# Reading a minibinder's interface with thiamine-phosphate synthase

An exposed leucine near the end of a helix is the landmark of this site on thiamine-phosphate synthase from Gammaproteobacteria. Around it lie small alanines, loop backbone and a few charged side chains.

Target sequence: MKLRGLYAITDSQLLDGGRLLPYVEAALKGGARLLQYRDKSTDASRRLREAEALRELCARYGATLLINDDAELAARLGVSVHLGQTDGSLAAARALLGRDAVIGGTCHASLDLAEQAIAEGASYVAFGRFFNSQTKPGAPAASVELLEQAKARFNVPRVAIGGVTLDNAPELIARGADMIAVIHALFAADSPAEVEQRARAFSQLFETR

Starting minibinder, 71 residues: SPLSPDEFASRASIRERAEPLIAKLARGPEQLTPAEVEAFRAMFRALLGPEVSPDGLTLQEMAALMRRRFQ

Computed backbone of the complex, before any changes:
């Protein structure tokens, strides 16, 4: 199954100071199958240079690179894209990127949003937030039952995101997540070796025994 | 600097997807759905930006500029 396993997501603060390429390479060595380039800055030339470097790196490991929010940048690079609810239409991204591109859609905790995303050409649907930090008490959260409901209704792969750690990921996978998306639990590390170790641990959760 | 093989292939792939939209535009701009208009504008920016802005251009004007670049 092509869209299954560890889905690594970058963060510009965690990966500042020259960490981007060494930490992402470590995640790929550890088995990450998808990488989302997520940079919220307005520095277009840096974003292009970083995305180009990540494309080469992902290609070496046979992993899928996705650009967050920016289908035009994805088109320039000939890669894939993940779009949120305010980032333009999934249908336009499919027309722009072609039949074979991987296109992801943010669906929050809504099966209706997932159905709409699939109808517009999404390759996968992303649900979250499943687990909150203490800084967001009372925020709406996706329940793990949502993954079972989505699995029963749809054939596309499901991504679980939001507060995912090694401790809580097994339940998400058991309840129907095909991919787990991880930012902090993967990349908030002191070295590339630690990132690789964490990525391997996440990836091993998808192995059948 | 010259385009890498991946950049060249990506531009050729966008050109192939633009051609059917350009053909629809010859019959009128209403032939494109809103999603196709959004995609077409993104194709224009990917192929011709930053040298040429789509601002102030009709869809047919964009198509004409894109066809010149395809040559």
């Amino acid at each position: 199954m092509k869209l299954r396993g560890l889905y690594a997501i970058t963060d510009s603060q965690l990966l500042d100071g020259g960490r981007l390429l060494p930490y992402v390479e470590a995640a790929l060595k550890g088995g990450a199958r998808l990488l989302q380039y997520r940079d919220k800055s307005t520095d277009a030339s840096r974003r292009l240079r970083e995305a180009e470097a990540l494309r080469e790196l992902c290609a070496r490991y046979g992993a899928t690179l996705l650009i967050n929010d920016d289908a035009e940048l994805a088109a320039r690079l000939g890669v894939s894209v993940h779009l949120g609810q305010t980032d333009g239409s999934l249908a336009a991204a499919r027309a722009l990127l072609g039949r074979d591109a991987v296109i992801g859609g943010t669906c929050h905790a809504s099966l209706d949003l997932a159905e709409q995303a699939i109808a517009e050409g999404a390759s996968y649907v992303a649900f979250g937030r499943f687990f909150n930090s203490q800084t967001k008490p009372g925020a709406p959260a996706a329940s793990v039952e949502l993954l079972e409901q989505a699995k029963a209704r749809f054939n596309v792969p499901r991504v679980a995101i939001g507060g995912v750690t090694l401790d809580n990921a097994p339940e998400l996978i058991a309840r129907g997540a095909d991919m787990i998306a991880v930012i902090h639990a993967l990349f908030a590390a002191d070295s590339p070796a630690e990132v690789e170790q964490r990525a391997r641990a996440f990836s091993q959760l998808f192995e059948t025994r | 600097s010259p385009l890498s093989p991946d950049e060249f292939a990506s531009r050729a792939s966008i050109r192939e997807r633009a051609e059917p939209l350009i053909a629809k535009l010859a019959r009128g701009p209403e032939q494109l759905t809103p999603a196709e208009v959004e995609a077409f504008r993104a194709m224009f920016r990917a192929l011709l930006g930053p040298e040429v802005s789509p601002d102030g251009l009709t869809l047919q004007e964009m198509a004409a500029l894109m066809r010149r670049r395809f040559q």

All structures and binding effects here are computed predictions, plausible but unmeasured.

The landmark is target Leu96, which the binder approaches with two helices. Each round makes substitutions in the current lead, the best design so far.

## Round 1: Glu38→Asn and Ala42→His

On the binder's second helix, Glu38 hydrogen-bonds to target Ser89 and touches Ala92, while Ala42 rests against target Leu96. Does a variant with Asn38 and His42 hold on as well as before?

Prediction: No, it holds on far less well.

No reliable bound arrangement emerges. Lost hydrogen bonds or crowding by histidine could be responsible, and the starting design remains the lead.

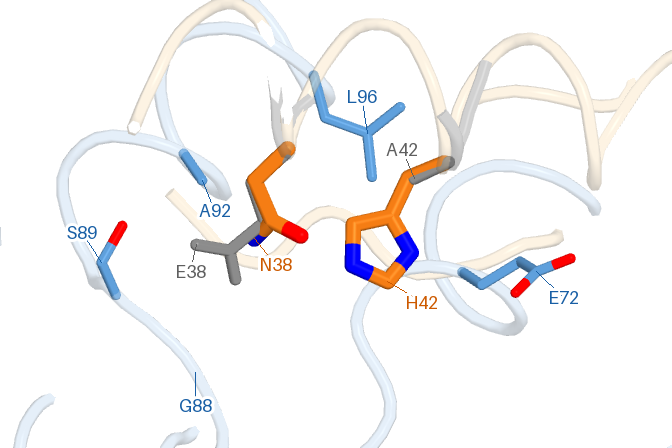
Glu38→Asn and Ala42→His overlaid on the starting pose, with old side chains gray, new ones orange, and target residues, including Ser89, Ala92 and Leu96, blue. Throughout, dashed lines are the polar contacts of just the one model drawn; some don't hold up in repeat predictions, and the text doesn't count them.

## Round 2: Ala39→Asp

Binder Ala39, also on the second helix, nestles among target Ala92, Ala95 and Leu96. What does aspartate here do to affinity?

Prediction: Affinity decreases sharply.

The binder can no longer be placed with confidence. This snug, nonpolar spot probably cannot accommodate a larger, charged group that prefers water.

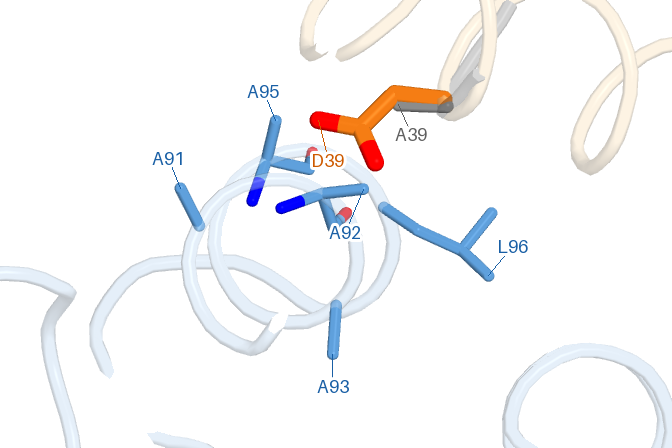
Ala39→Asp overlaid on the starting pose, beside target Ala92, Ala95 and Leu96.

## Round 3: Asp6→Arg and Ala42→Met

Asp6, on the binder's first helix, lies against target Arg55, and Ala42 touches target Leu96. With Arg6 and Met42, is the binder stronger or weaker than the current lead?

Prediction: Stronger, and both substitutions carry forward.

Met42 reaches target Ala92 as well as Leu96, while Arg6 stays against target Arg55 despite their like charges. Methionine's extra packing may outweigh contacts lost at binder Ser10 and Ala35, but neither substitution is tested alone.

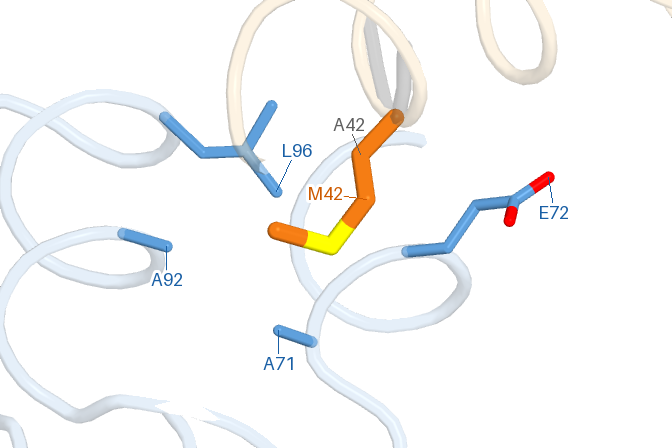
Ala42→Met among target Ala71, Glu72, Ala92 and Leu96.

## Round 4: Met42→Lys

Binder Met42 now lies across target Ala92 and Leu96. How would lysine change engagement with the target?

Prediction: It weakens engagement greatly, so Met42 stays.

There is no trustworthy complex to inspect. A charge beside Leu96 may cost more than this particular lead's other contacts can offset.

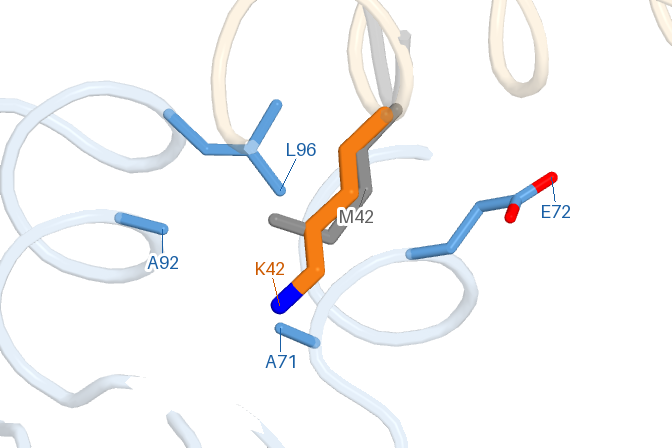
Met42→Lys superimposed on the lead's pose, near target Glu72, Ala92 and Leu96.

## Round 5: Arg6→Glu and Ala39→Asn

Binder Arg6 touches target Arg55, and Ala39 sits against target Ala92, Ala95 and Leu96. After changing them to glutamate and asparagine, does binding go down?

Prediction: Yes, it goes down, and neither substitution is kept.

Glu6 touches target Arg55 and Gly78, Asn39 hydrogen-bonds to the backbone of target Ala92, and binder Glu7 gains a salt bridge to Arg55. However, binder Ile14, Arg17 and Ala35 lose packing. The larger residue at 39 may nudge the helices out of place, which would agree with round 2.

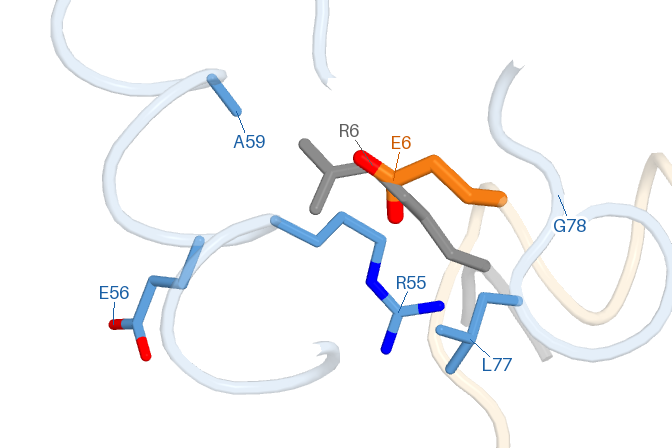
Arg6→Glu near target Arg55, Glu56 and Gly78.

## Round 6: Ala46→Ile

Ala46, on the binder's second helix, only grazes target Glu72 and Arg76. Is isoleucine here something I would regret ordering?

Prediction: No, it improves binding greatly and joins the current lead.

Ile46 settles against both residues. Binder Ala35 regains contact with target Ala92, although Glu38 loses a hydrogen bond to target Ser89. Even charged residues have nonpolar stems, and isoleucine probably fills a gap beside them.

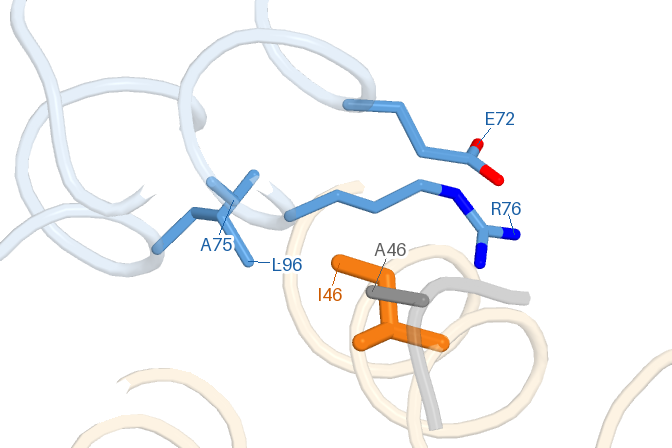
Ala46→Ile with target Glu72, Ala75, Arg76 and Leu96.

## Round 7: Arg6→Lys

Binder Arg6 still lies against the similarly charged target Arg55. Does the lysine variant hold on as well as before?

Prediction: Yes, about as well, and Arg6 stays.

Lys6 keeps that contact and adds a salt bridge to target Glu56. An exposed ion pair may be worth little because water competes for both partners.

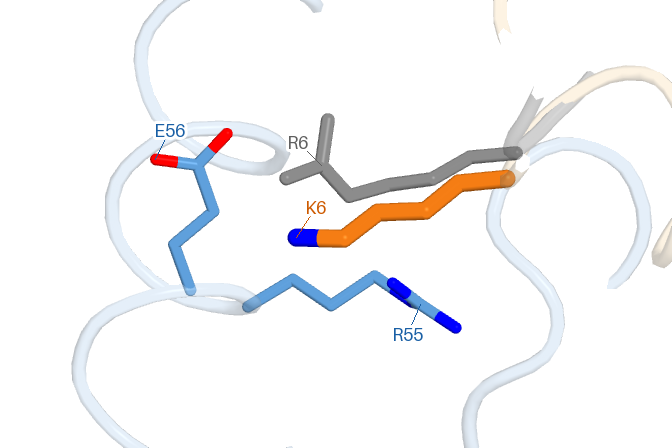
Arg6→Lys beside target Arg55 and Glu56.

## Round 8: Ser10→Ile

In the current lead, Ser10 on the first helix hydrogen-bonds to the backbone of target Arg76 and Gly78. What effect does isoleucine have on affinity?

Prediction: Affinity increases, and Ile10 carries forward.

Ile10 trades those bonds for packing against target Leu77 and Gly78, and binder Glu7 no longer sits near the like charge of target Glu52. Covering this surface probably pays better than hydrogen bonds that water could also supply.

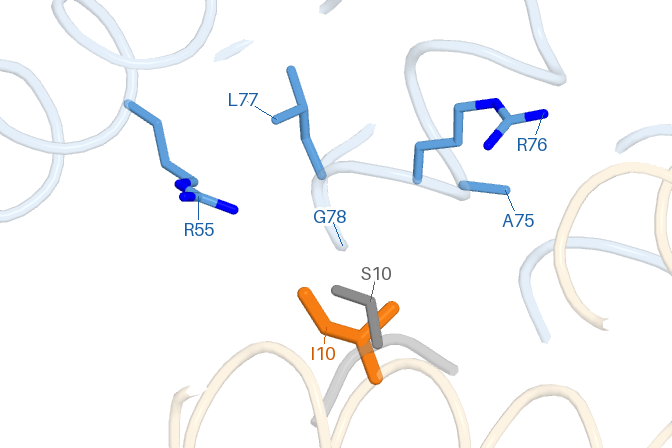
Ser10→Ile alongside target Arg76, Leu77 and Gly78.

## Round 9: Gln31→Ala

Gln31 sits in a binder loop and makes no lasting contact with the target. Is the alanine variant a stronger or weaker binder?

Prediction: Neither, it is about on par with the current lead.

Ala31 also stays clear of the target, which likely explains the indifference. Gln31 is retained.

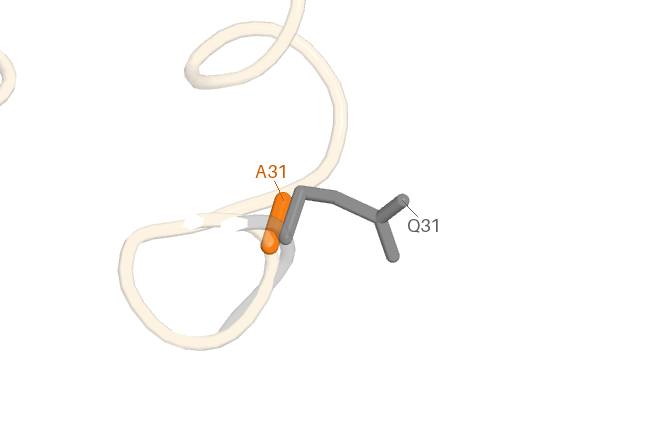
Gln31→Ala, with no target residue near enough to draw.

## Round 10: Arg45→Tyr and Ile46→Met

Binder Arg45 forms a salt bridge with target Glu72, and its backbone hydrogen-bonds to target Arg76. Its neighbor Ile46 packs against both. How would Tyr45 and Met46 change engagement?

Prediction: They weaken it greatly and are dropped.

Tyr45 touches target Glu72 but makes neither polar interaction. Met46 adds contact with target Ala75, which binder Ile14 loses. The missing salt bridge is a plausible cause, though flexible methionine may also fit less well than isoleucine.

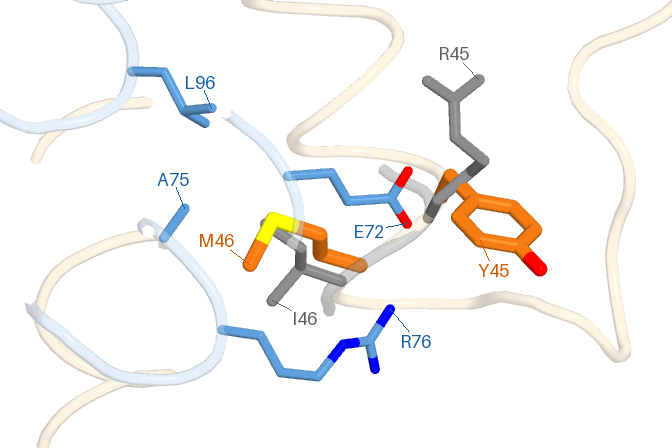
Arg45→Tyr and Ile46→Met facing target Glu72, Ala75 and Arg76.

## Round 11: Ile10→Ser and Glu38→Trp

Binder Ile10 covers target Leu77 and Gly78, while Glu38 bonds to the backbone of target Ser89 and touches Ala92. With Ser10 and Trp38, does binding go down?

Prediction: Yes, steeply, so the current lead stands.

Ser10 bonds to the backbone of target Ala75 and Arg76. Trp38 meets target Ala92 and Leu96 but lacks the Ser89 bond, and binder Ile14, Ala39 and Arg45 lose packing. Undoing round 8 probably explains part of the drop, and tryptophan's bulk may add to it.

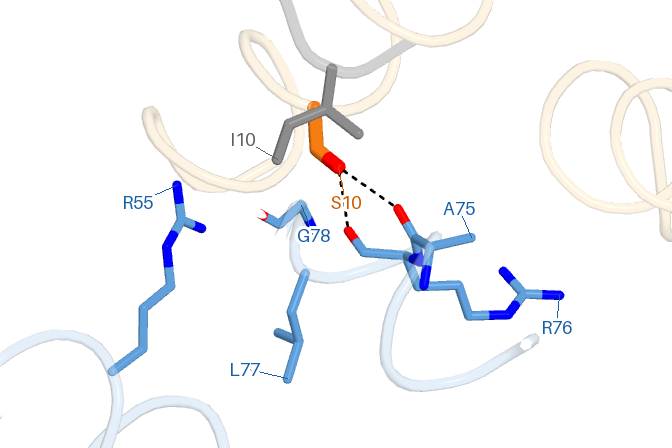
Ile10→Ser near target Ala75, Arg76, Leu77 and Gly78.

## Round 12: Arg17→Tyr and Glu38→Phe

Arg17, on the binder's first helix, hydrogen-bonds to the backbone of target Leu96 and lies along Leu96, Leu97 and Gly98. Binder Glu38 contacts target Ser89 and Ala92. Would I regret ordering Tyr17 with Phe38?

Prediction: Probably, as binding gets much worse.

No dependable pose is found, and neither substitution is kept. Rigid rings may be unable to reproduce the backbone hydrogen bonds, but the two effects cannot be separated.

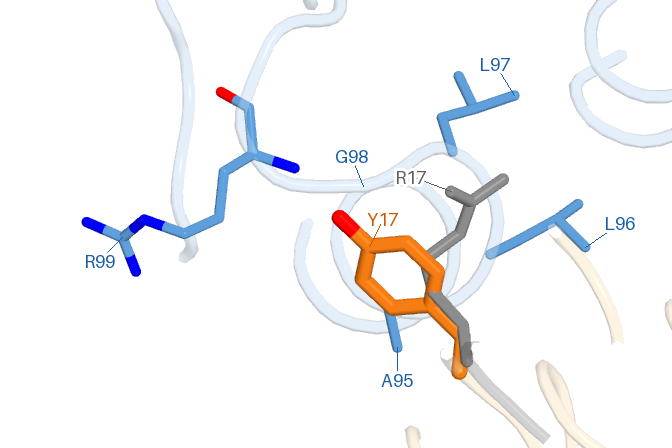
Arg17→Tyr overlaid on the lead's pose, by target Leu96, Leu97 and Gly98.

## Round 13: Met43→Val and Arg45→His

On the binder's second helix, Met43 presses against target Leu96, and Arg45 pairs with target Glu72. Does a variant with Val43 and His45 hold on as well?

Prediction: No, far less well, and the current lead stands.

Val43 scarcely reaches Leu96, and His45 hydrogen-bonds to Glu72 in place of the salt bridge. Binder Arg6 shifts from target Arg55 to Leu48 and Glu52. Either replacement may be too short for its job.

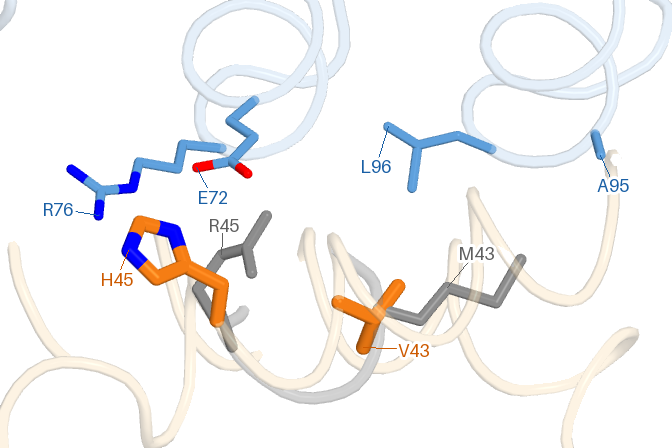
Met43→Val and Arg45→His with target Glu72, Arg76 and Leu96.

## Round 14: Met42→Lys

In the current lead, Met42 touches target Glu72 and Leu96. What does lysine do to affinity in this setting?

Prediction: It has no discernible effect, and Met42 stays.

Lys42 keeps both contacts, plausibly through its long carbon chain. The lead has acquired Ile46 and Ile10 since round 4, and their packing may let it tolerate a substitution that was costly then.

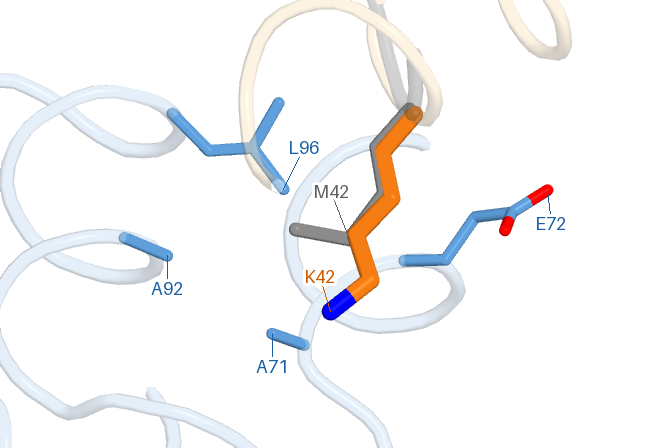
Met42→Lys among target Ala71, Glu72, Ala92 and Leu96.

## Round 15: Arg17→Thr and Ile46→Phe

Binder Arg17 runs along target Leu96 to Gly98, and Ile46 rests on target Glu72 and Arg76. Do Thr17 and Phe46 make a stronger or weaker binder?

Prediction: Much weaker, so neither is kept.

Thr17 merely brushes target Ala95, while Phe46 meets target Ala75 and Arg76 but not Glu72. Binder Ile14, Ala35 and Ala39 also lose contacts. Threonine's short reach, phenylalanine's bulk or both could be responsible.

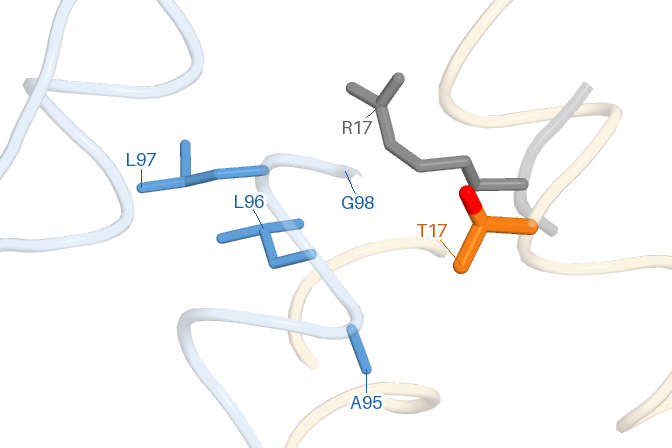
Arg17→Thr near target Ala95, Leu96, Leu97 and Gly98.

## What this target wants from a binder

The best design comes from round 8. It carries Asp6→Arg, Ser10→Ile, Ala42→Met and Ala46→Ile, has a confidently modelled interface, and is predicted to bind far better than the start.

Final sequence: SPLSPREFAIRASIRERAEPLIAKLARGPEQLTPAEVEAFRMMFRILLGPEVSPDGLTLQEMAALMRRRFQ

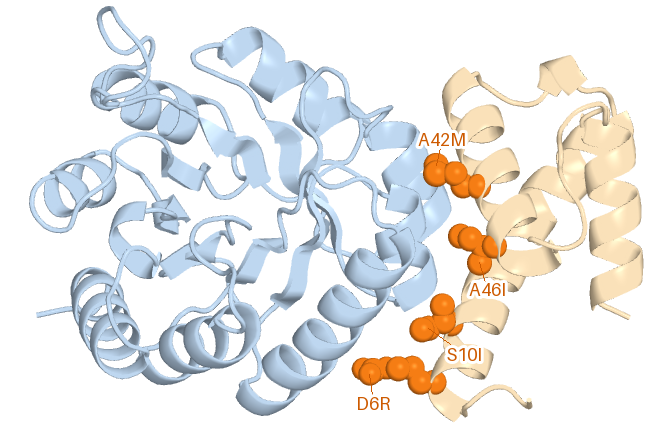
The final complex, with the target pale blue, the binder pale orange and side chains that differ from the start as orange spheres.

The predictions favor branched, nonpolar side chains at binder positions 46 and 10, where isoleucines cover target Glu72 and Arg76, and Leu77 and Gly78, respectively. Around target Leu96, they favor a small alanine at 39 and, less certainly, methionines at 42 and 43. Binder Ile14 and Ala35 add packing but are never varied.

Long polar side chains appear to anchor the edges: binder Arg17 and Glu38 bond to target backbone, and Arg45 pairs with target Glu72. The case for keeping them rests on paired substitutions. Binder position 6 accepts arginine or lysine, and position 31 accepts glutamine or alanine.

The predictions argue against larger polar residues at 39 and against shorter or aromatic replacements for the anchors. Lysine at 42 calls for caution, since its predicted cost depends on the rest of the interface.